Student: The target is the Peptidase S7 domain of the Banzi virus genome polyprotein.

Target sequence: SGVLWDVPLAPKVEACEHLEDGVFRIIQKGLFGSSQVGIGVAKDGVFHTMWHVTRGAFLMHSGKQLTPTWGSVRKDLVCYGGTWKLDGAWNGVDEVQLIAVPPGKPATNVQTKPGTFVLPTGDEAGAVLLDFPSGTSGSPIIDRHGNILGLYGNGIVLENGAYASAISQAQPGSVAEVET

Starting nanobody, numbered sequentially: QVQLVESGGGLVQPGGSLRLSCVASGFSSSGSLVVFMGWFRQAPGKEREGLSRIGTKNINFTSYSDSVKGRFTISRDNAKNTVYLQMNSLKPEDTAVYYCARGYFGGLRSSSYKYWGQGTQVTVSS

Modelled complex:
Amino acid sequence: SGVLWDVPLAPKVEACEHLEDGVFRIIQKGLFGSSQVGIGVAKDGVFHTMWHVTRGAFLMHSGKQLTPTWGSVRKDLVCYGGTWKLDGAWNGVDEVQLIAVPPGKPATNVQTKPGTFVLPTGDEAGAVLLDFPSGTSGSPIIDRHGNILGLYGNGIVLENGAYASAISQAQPGSVAEVET
Amino acid sequence: QVQLVESGGGLVQPGGSLRLSCVASGFSSSGSLVVFMGWFRQAPGKEREGLSRIGTKNINFTSYSDSVKGRFTISRDNAKNTVYLQMNSLKPEDTAVYYCARGYFGGLRSSSYKYWGQGTQVTVSS
Repeated sequence: SGVLWDVPLAPKVEACEHLEDGVFRIIQKGLFGSSQVGIGVAKDGVFHTMWHVTRGAFLMHSGKQLTPTWGSVRKDLVCYGGTWKLDGAWNGVDEVQLIAVPPGKPATNVQTKPGTFVLPTGDEAGAVLLDFPSGTSGSPIIDRHGNILGLYGNGIVLENGAYASAISQAQPGSVAEVET
Repeated sequence: QVQLVESGGGLVQPGGSLRLSCVASGFSSSGSLVVFMGWFRQAPGKEREGLSRIGTKNINFTSYSDSVKGRFTISRDNAKNTVYLQMNSLKPEDTAVYYCARGYFGGLRSSSYKYWGQGTQVTVSS
């Protein structure tokens, strides 16, 4: 998008009791139209997405304003309406499924076997070698049991040109100030 | 009011077939982009067992437990808001109450599903 959000957080804590669980598009409205900037996952009244998608901005949903309640620039994660609720973890062996929701296209399911990679933070993490447009960030990665293992979109371009996205996940129930 | 209603159960001989239906009603079309439906069963004294799942809203993905793979087939009719379970080569061990379930990230574990039907009895005996 061409819109820079320099708005300081003006936290207004609102309950997300009206937020139905599921997968939703995040739309940024500008002067010349709207674009999908990412995807979010609602679970247990909390909306989860990648930090780089919203940069901590307020979100609007069904006429209600959502304020960020936890976030980490380092993990590239943010949530709205409560504490982090996603609690799955890749088991190191099974294939996973990205529920990809690219801009302007219906949701699709892509099954893949993650690799293990060392992230720029030095941590080892599972990653999927799937390349989708940037507005796909925040799409969930799930296992065959329906556990949400993490979110798609925090990745790097490897030396061979392939894109690898971490399976980005936080600890459930984390309560912290927004990390910058 | 949201509802899942199973039908198609009954008594069948070993080796026979049944087709279960699950009709969903009252669910918002403006909700999640992703929904899964699943079939489960529970025999007396046993834990509820996940059998199969299918994605909805353009998610073309199915999966099966090892216990039914090759014998059971899950399918859907979006126009009728209905999910089916075609059960072939039935065995006495398949005797159970069969449940339909709906969730947004569904798997073979019951905790992945928020909404449940009341169940339909399937009995396999000679």

Tutor: All structures and binding outcomes here are predicted by computation, not measured.

Student: What does G107→L in the binder's CDR3 do?

Tutor: Predicted affinity holds level. Glycine only grazes the target's R144–G146 loop, whereas leucine rests against G146 and N147. However, the binder shifts and trades contacts elsewhere. The starting design remains the current lead.

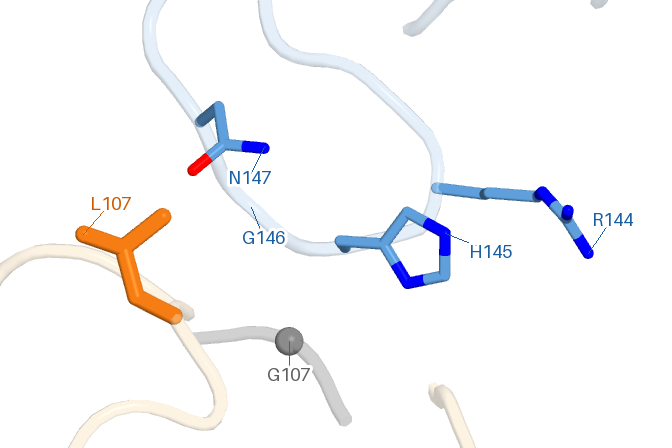
G107→L near target R144 to N147, with the old side chain gray, the new orange and target residues blue. Each close-up shows one of several predicted models, with close polar atoms joined by dashes; a bond that most other predictions lack is treated as absent in the text.

Student: And G31→F in CDR1?

Tutor: It ties in silico and is not kept. Phenylalanine turns glancing contacts into packing against target F24 and a backbone hydrogen bond to E20, without evident benefit.

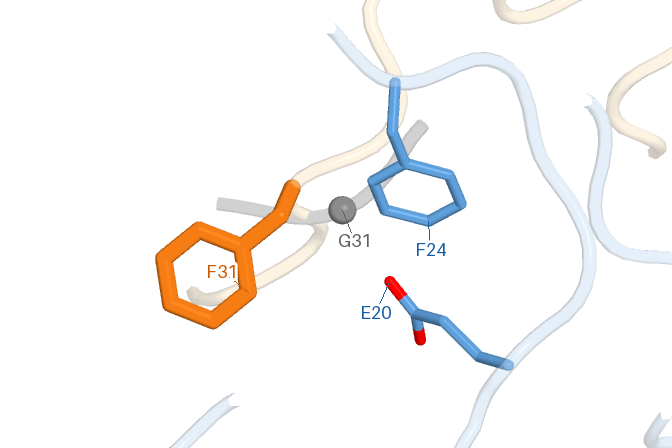
G31→F beside target E20 and F24.

Student: What about R109→Y in CDR3?

Tutor: It is probably a poorer predicted binder, so arginine stays. Contact moves from target H145 to R144. Hydrogen bonds form elsewhere, but binder R53 loses its bond to target Q97, which may contribute.

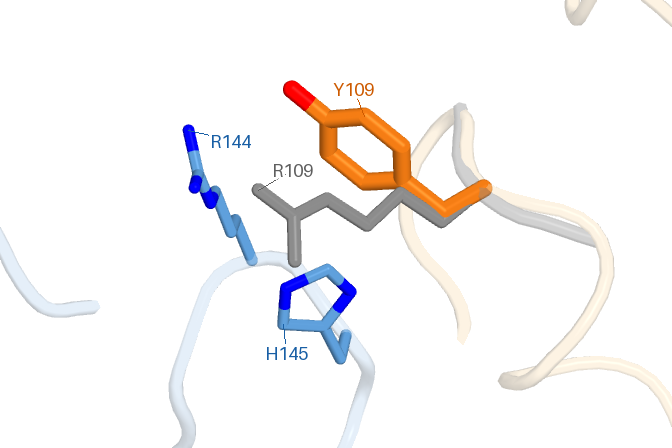
R109→Y near target R144 and H145, with the old binder overlaid on the new pose.

Student: How does I59→L in CDR2 fare?

Tutor: The prediction hardly moves. Isoleucine touches target A107 and T108, while its equally hydrophobic isomer keeps only A107. Isoleucine stays.

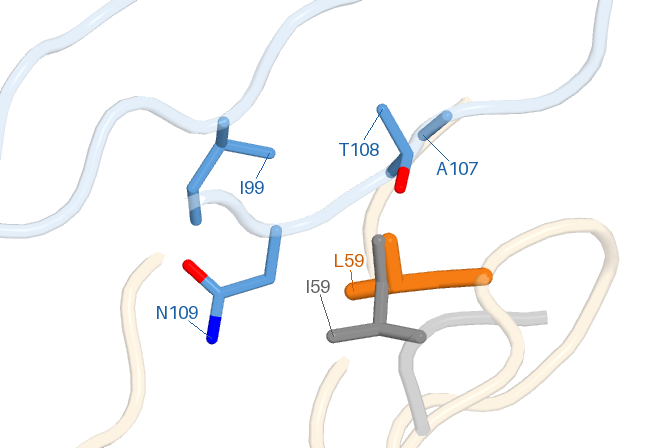
I59→L near target A107, T108 and N109.

Student: And R109→L?

Tutor: This design draws level in silico and is set aside. Leucine lies against target H145 as arginine does, suggesting that this contact needs no positive charge.

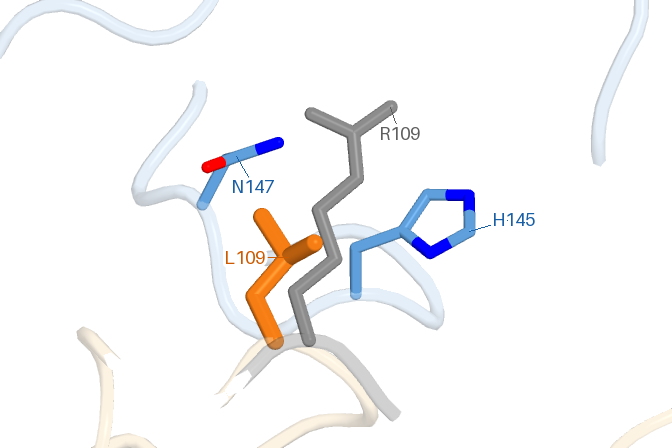
R109→L beside target H145 and N147.

Student: What happens with F61→N in CDR2?

Tutor: Modelled binding is about the same, and the current lead stands. The ring's packing against target Q97 and N109 gives way to an amide that hydrogen-bonds to Q97, perhaps an even trade.

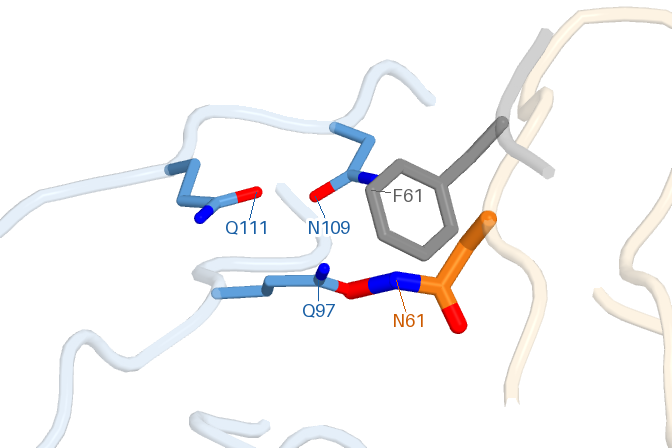
F61→N near target Q97 and N109.

Student: What about L33→E in CDR1?

Tutor: Predicted affinity rises, making this the current lead. The backbone hydrogen bond to target V23 survives, while the side chain leaves F24 for R25 and V101. Glutamate forms a salt bridge with R25, a charge pairing unavailable to leucine and the likely source of the gain.

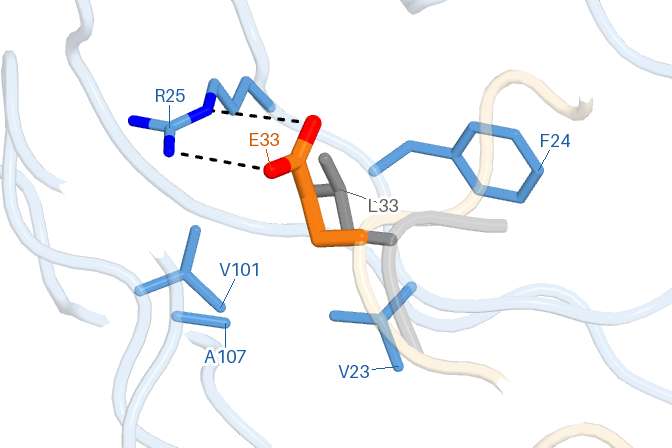
L33→E among target V23, F24, R25 and V101.

Student: And next door, V34→F?

Tutor: It underperforms in silico and is dropped. Both side chains touch target V23 and I99, but with phenylalanine, contacts rearrange and binder F105 loses target V41. The ring may be too bulky for this hydrophobic spot.

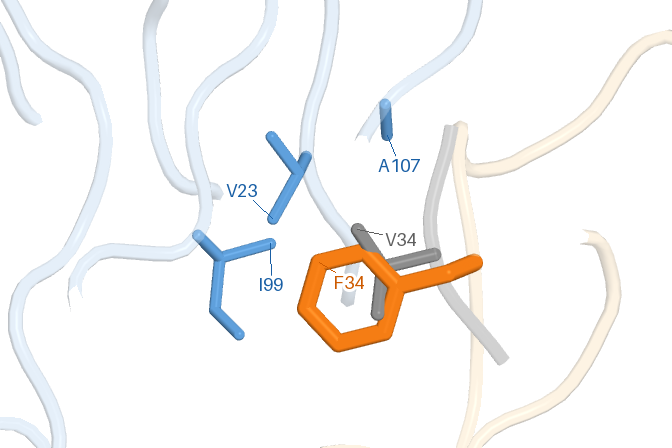
V34→F beside target V23 and I99.

Student: What does Y104→K in CDR3 do?

Tutor: It comes out far behind in the prediction. In the current lead, tyrosine covers target E20, D21 and G22 and hydrogen-bonds to E20. Lysine might seem suited to those acids, but the design has no reliable pose, so its contacts cannot be read. Tyrosine stays.

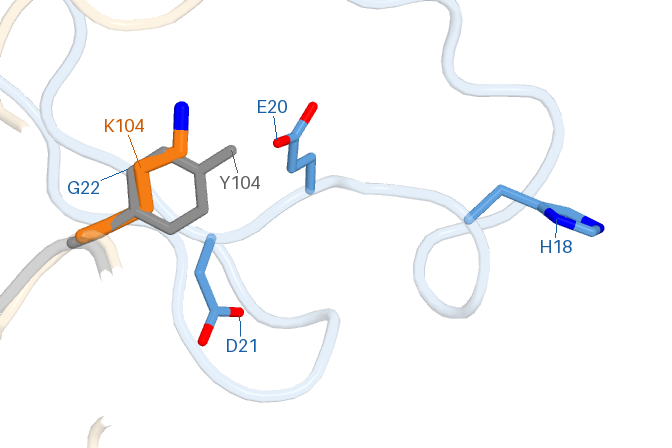
Y104→K near target E20, D21 and G22.

Student: How about L108→W in CDR3?

Tutor: The modelled interaction gets stronger, and W108 joins E33 in the current lead. Leucine merely brushes target R144 and H145. Tryptophan lies against R144, and their backbones hydrogen-bond. A broad aromatic ring suits arginine's flat, charged end, so it may help anchor this loop.

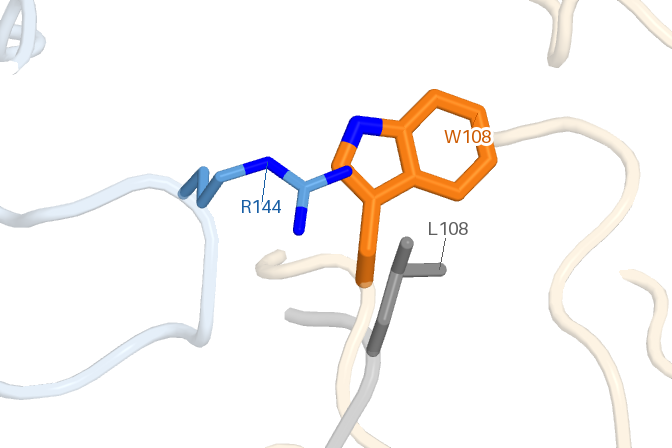
L108→W beside target R144.

Student: And N60→D in CDR2?

Tutor: Predicted affinity is essentially unchanged, so asparagine stays. Either residue only skims target A107, and the added charge finds no partner.

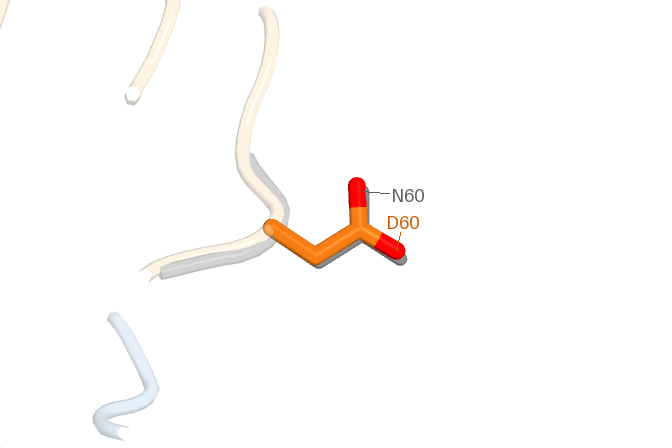
N60→D, with no target residue close enough to draw.

Student: What about F36→L in CDR1?

Tutor: Predicted affinity falls, and the change is discarded. Phenylalanine reaches target I99, while the shorter leucine makes no stable target contact. Losing that hydrophobic packing is a plausible cause.

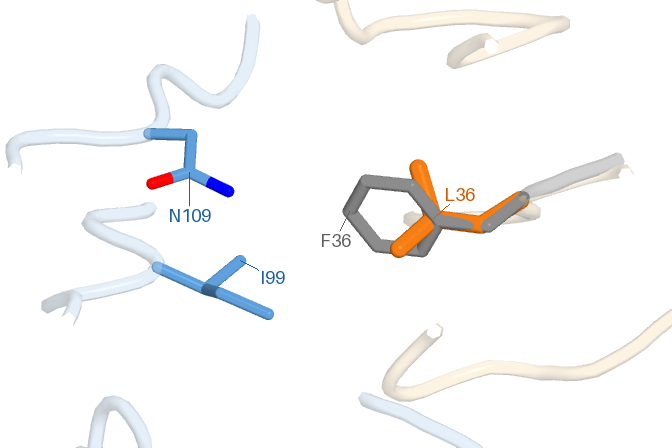
F36→L near target I99 and N109.

Student: How does V34→F fare now that the binder has W108?

Tutor: It is a far poorer predicted binder than the current lead. The ring still meets target V23 and I99, but the binder shifts, its F36 loses I99, and its N58 loses a backbone bond to target A107. Crowding again seems likely, and valine stays.

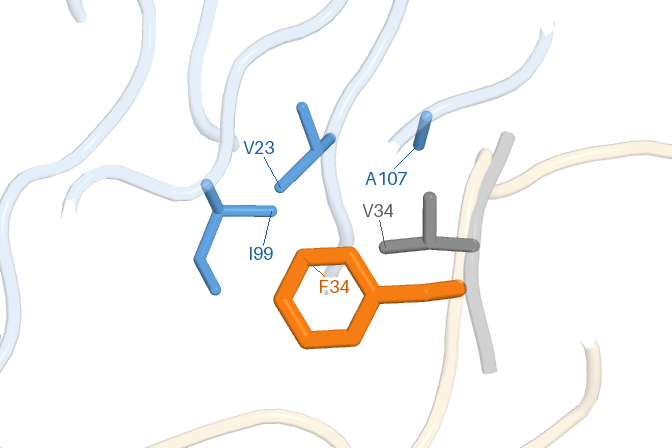
V34→F in the W108 binder, beside target V23 and I99.

Student: And R109→L on this background?

Tutor: It again ties in the prediction and is not kept. Leucine preserves the contact with target H145, and binder F105 picks up target I142 to no clear effect.

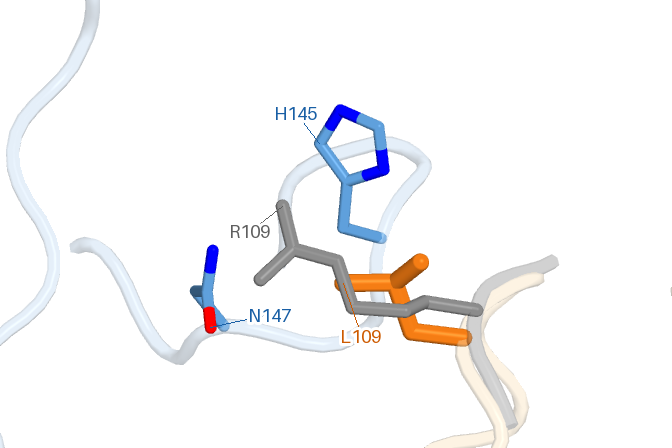
R109→L in the W108 binder, near target H145 and N147.

Student: What does S112→Y in CDR3 do?

Tutor: The modelled interaction gets much weaker, so serine stays. Serine scarcely reaches target H145 and G146, while tyrosine presses against G146 and hydrogen-bonds to N147. Meanwhile binder F36 loses target I99, binder F105 loses target G22, and binder Y104 loses its hydrogen bond to target E20. Accommodating the ring may cost more than it earns.

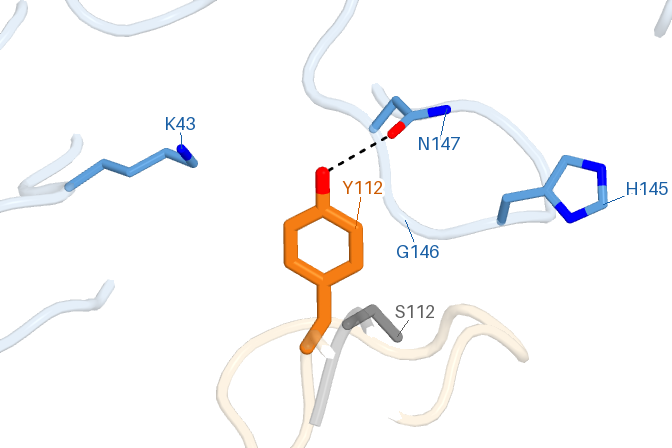
S112→Y near target H145, G146 and N147.

Student: How about T56→V in CDR2?

Tutor: It outperforms the current lead in silico and replaces it. A methyl takes the place of a hydroxyl, but neither residue steadily touches the target, so direct contacts don't explain the gain. The effect may be indirect: binder N58 regains target P106, and binder R109 forms a backbone hydrogen bond with target H145.

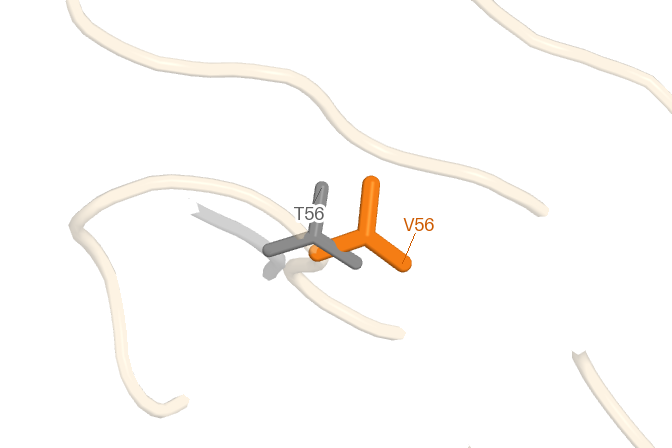
T56→V, with no target residue close enough to draw.

Student: And Y104→R?

Tutor: Predicted affinity falls sharply, so tyrosine stays. Arginine touches the same target residues and even forms salt bridges with E20 and D21. Yet binder F105 loses target V23, and both contacts that came with V56 disappear. Since lysine also fares badly, tyrosine's aromatic shape may matter more here than complementary charge.

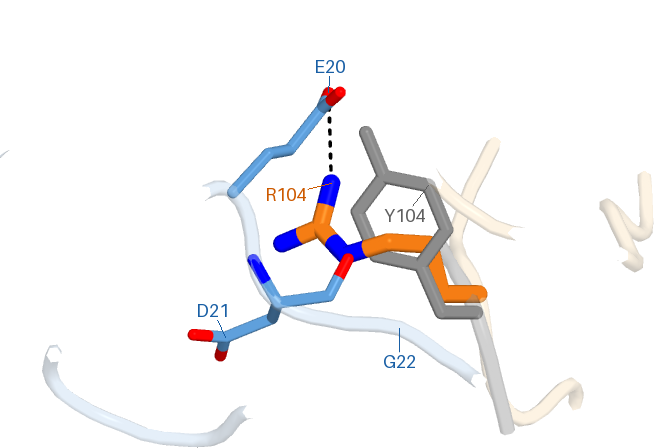
Y104→R beside target E20, D21 and G22.

Student: Which design is best overall?

Tutor: The one carrying L33→E, T56→V and L108→W. It comes out far ahead of the start in the prediction, with a confidently modelled interface.

Its sequence: QVQLVESGGGLVQPGGSLRLSCVASGFSSSGSEVVFMGWFRQAPGKEREGLSRIGVKNINFTSYSDSVKGRFTISRDNAKNTVYLQMNSLKPEDTAVYYCARGYFGGWRSSSYKYWGQGTQVTVSS

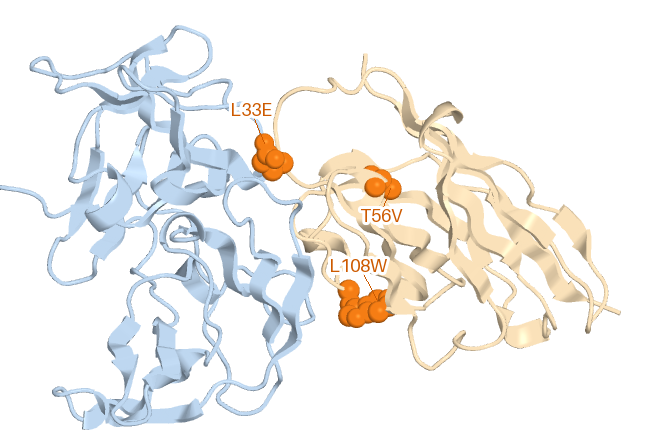
The final complex, with the target pale blue, the binder pale orange and changed side chains as orange spheres.

Student: So what does this target want from a binder?

Tutor: The predictions favor a CDR1 that hydrogen-bonds to the backbone of target V23 through binder S32 and E33, with the acidic side chain at 33 facing target R25. They favor compact V34 and aromatic F36 against the target's hydrophobic I99.

In CDR3, they favor tyrosine at 104 over target E20 to G22 and tryptophan at 108 against target R144. Binder F105 covers target V23, V41 and I148, though no design tests it. In CDR2, N58, I59 and F61 line target P106 to N109, and valine is preferred at 56, away from direct contact. Binder positions 59 and 109 tolerate leucine, and 61 tolerates asparagine.

The predictions argue against lysine or arginine at binder position 104, shrinking 36 to leucine, and large rings at 34, 112 and probably 109. A new local contact, even a salt bridge, can accompany weaker predicted binding when contacts elsewhere give way.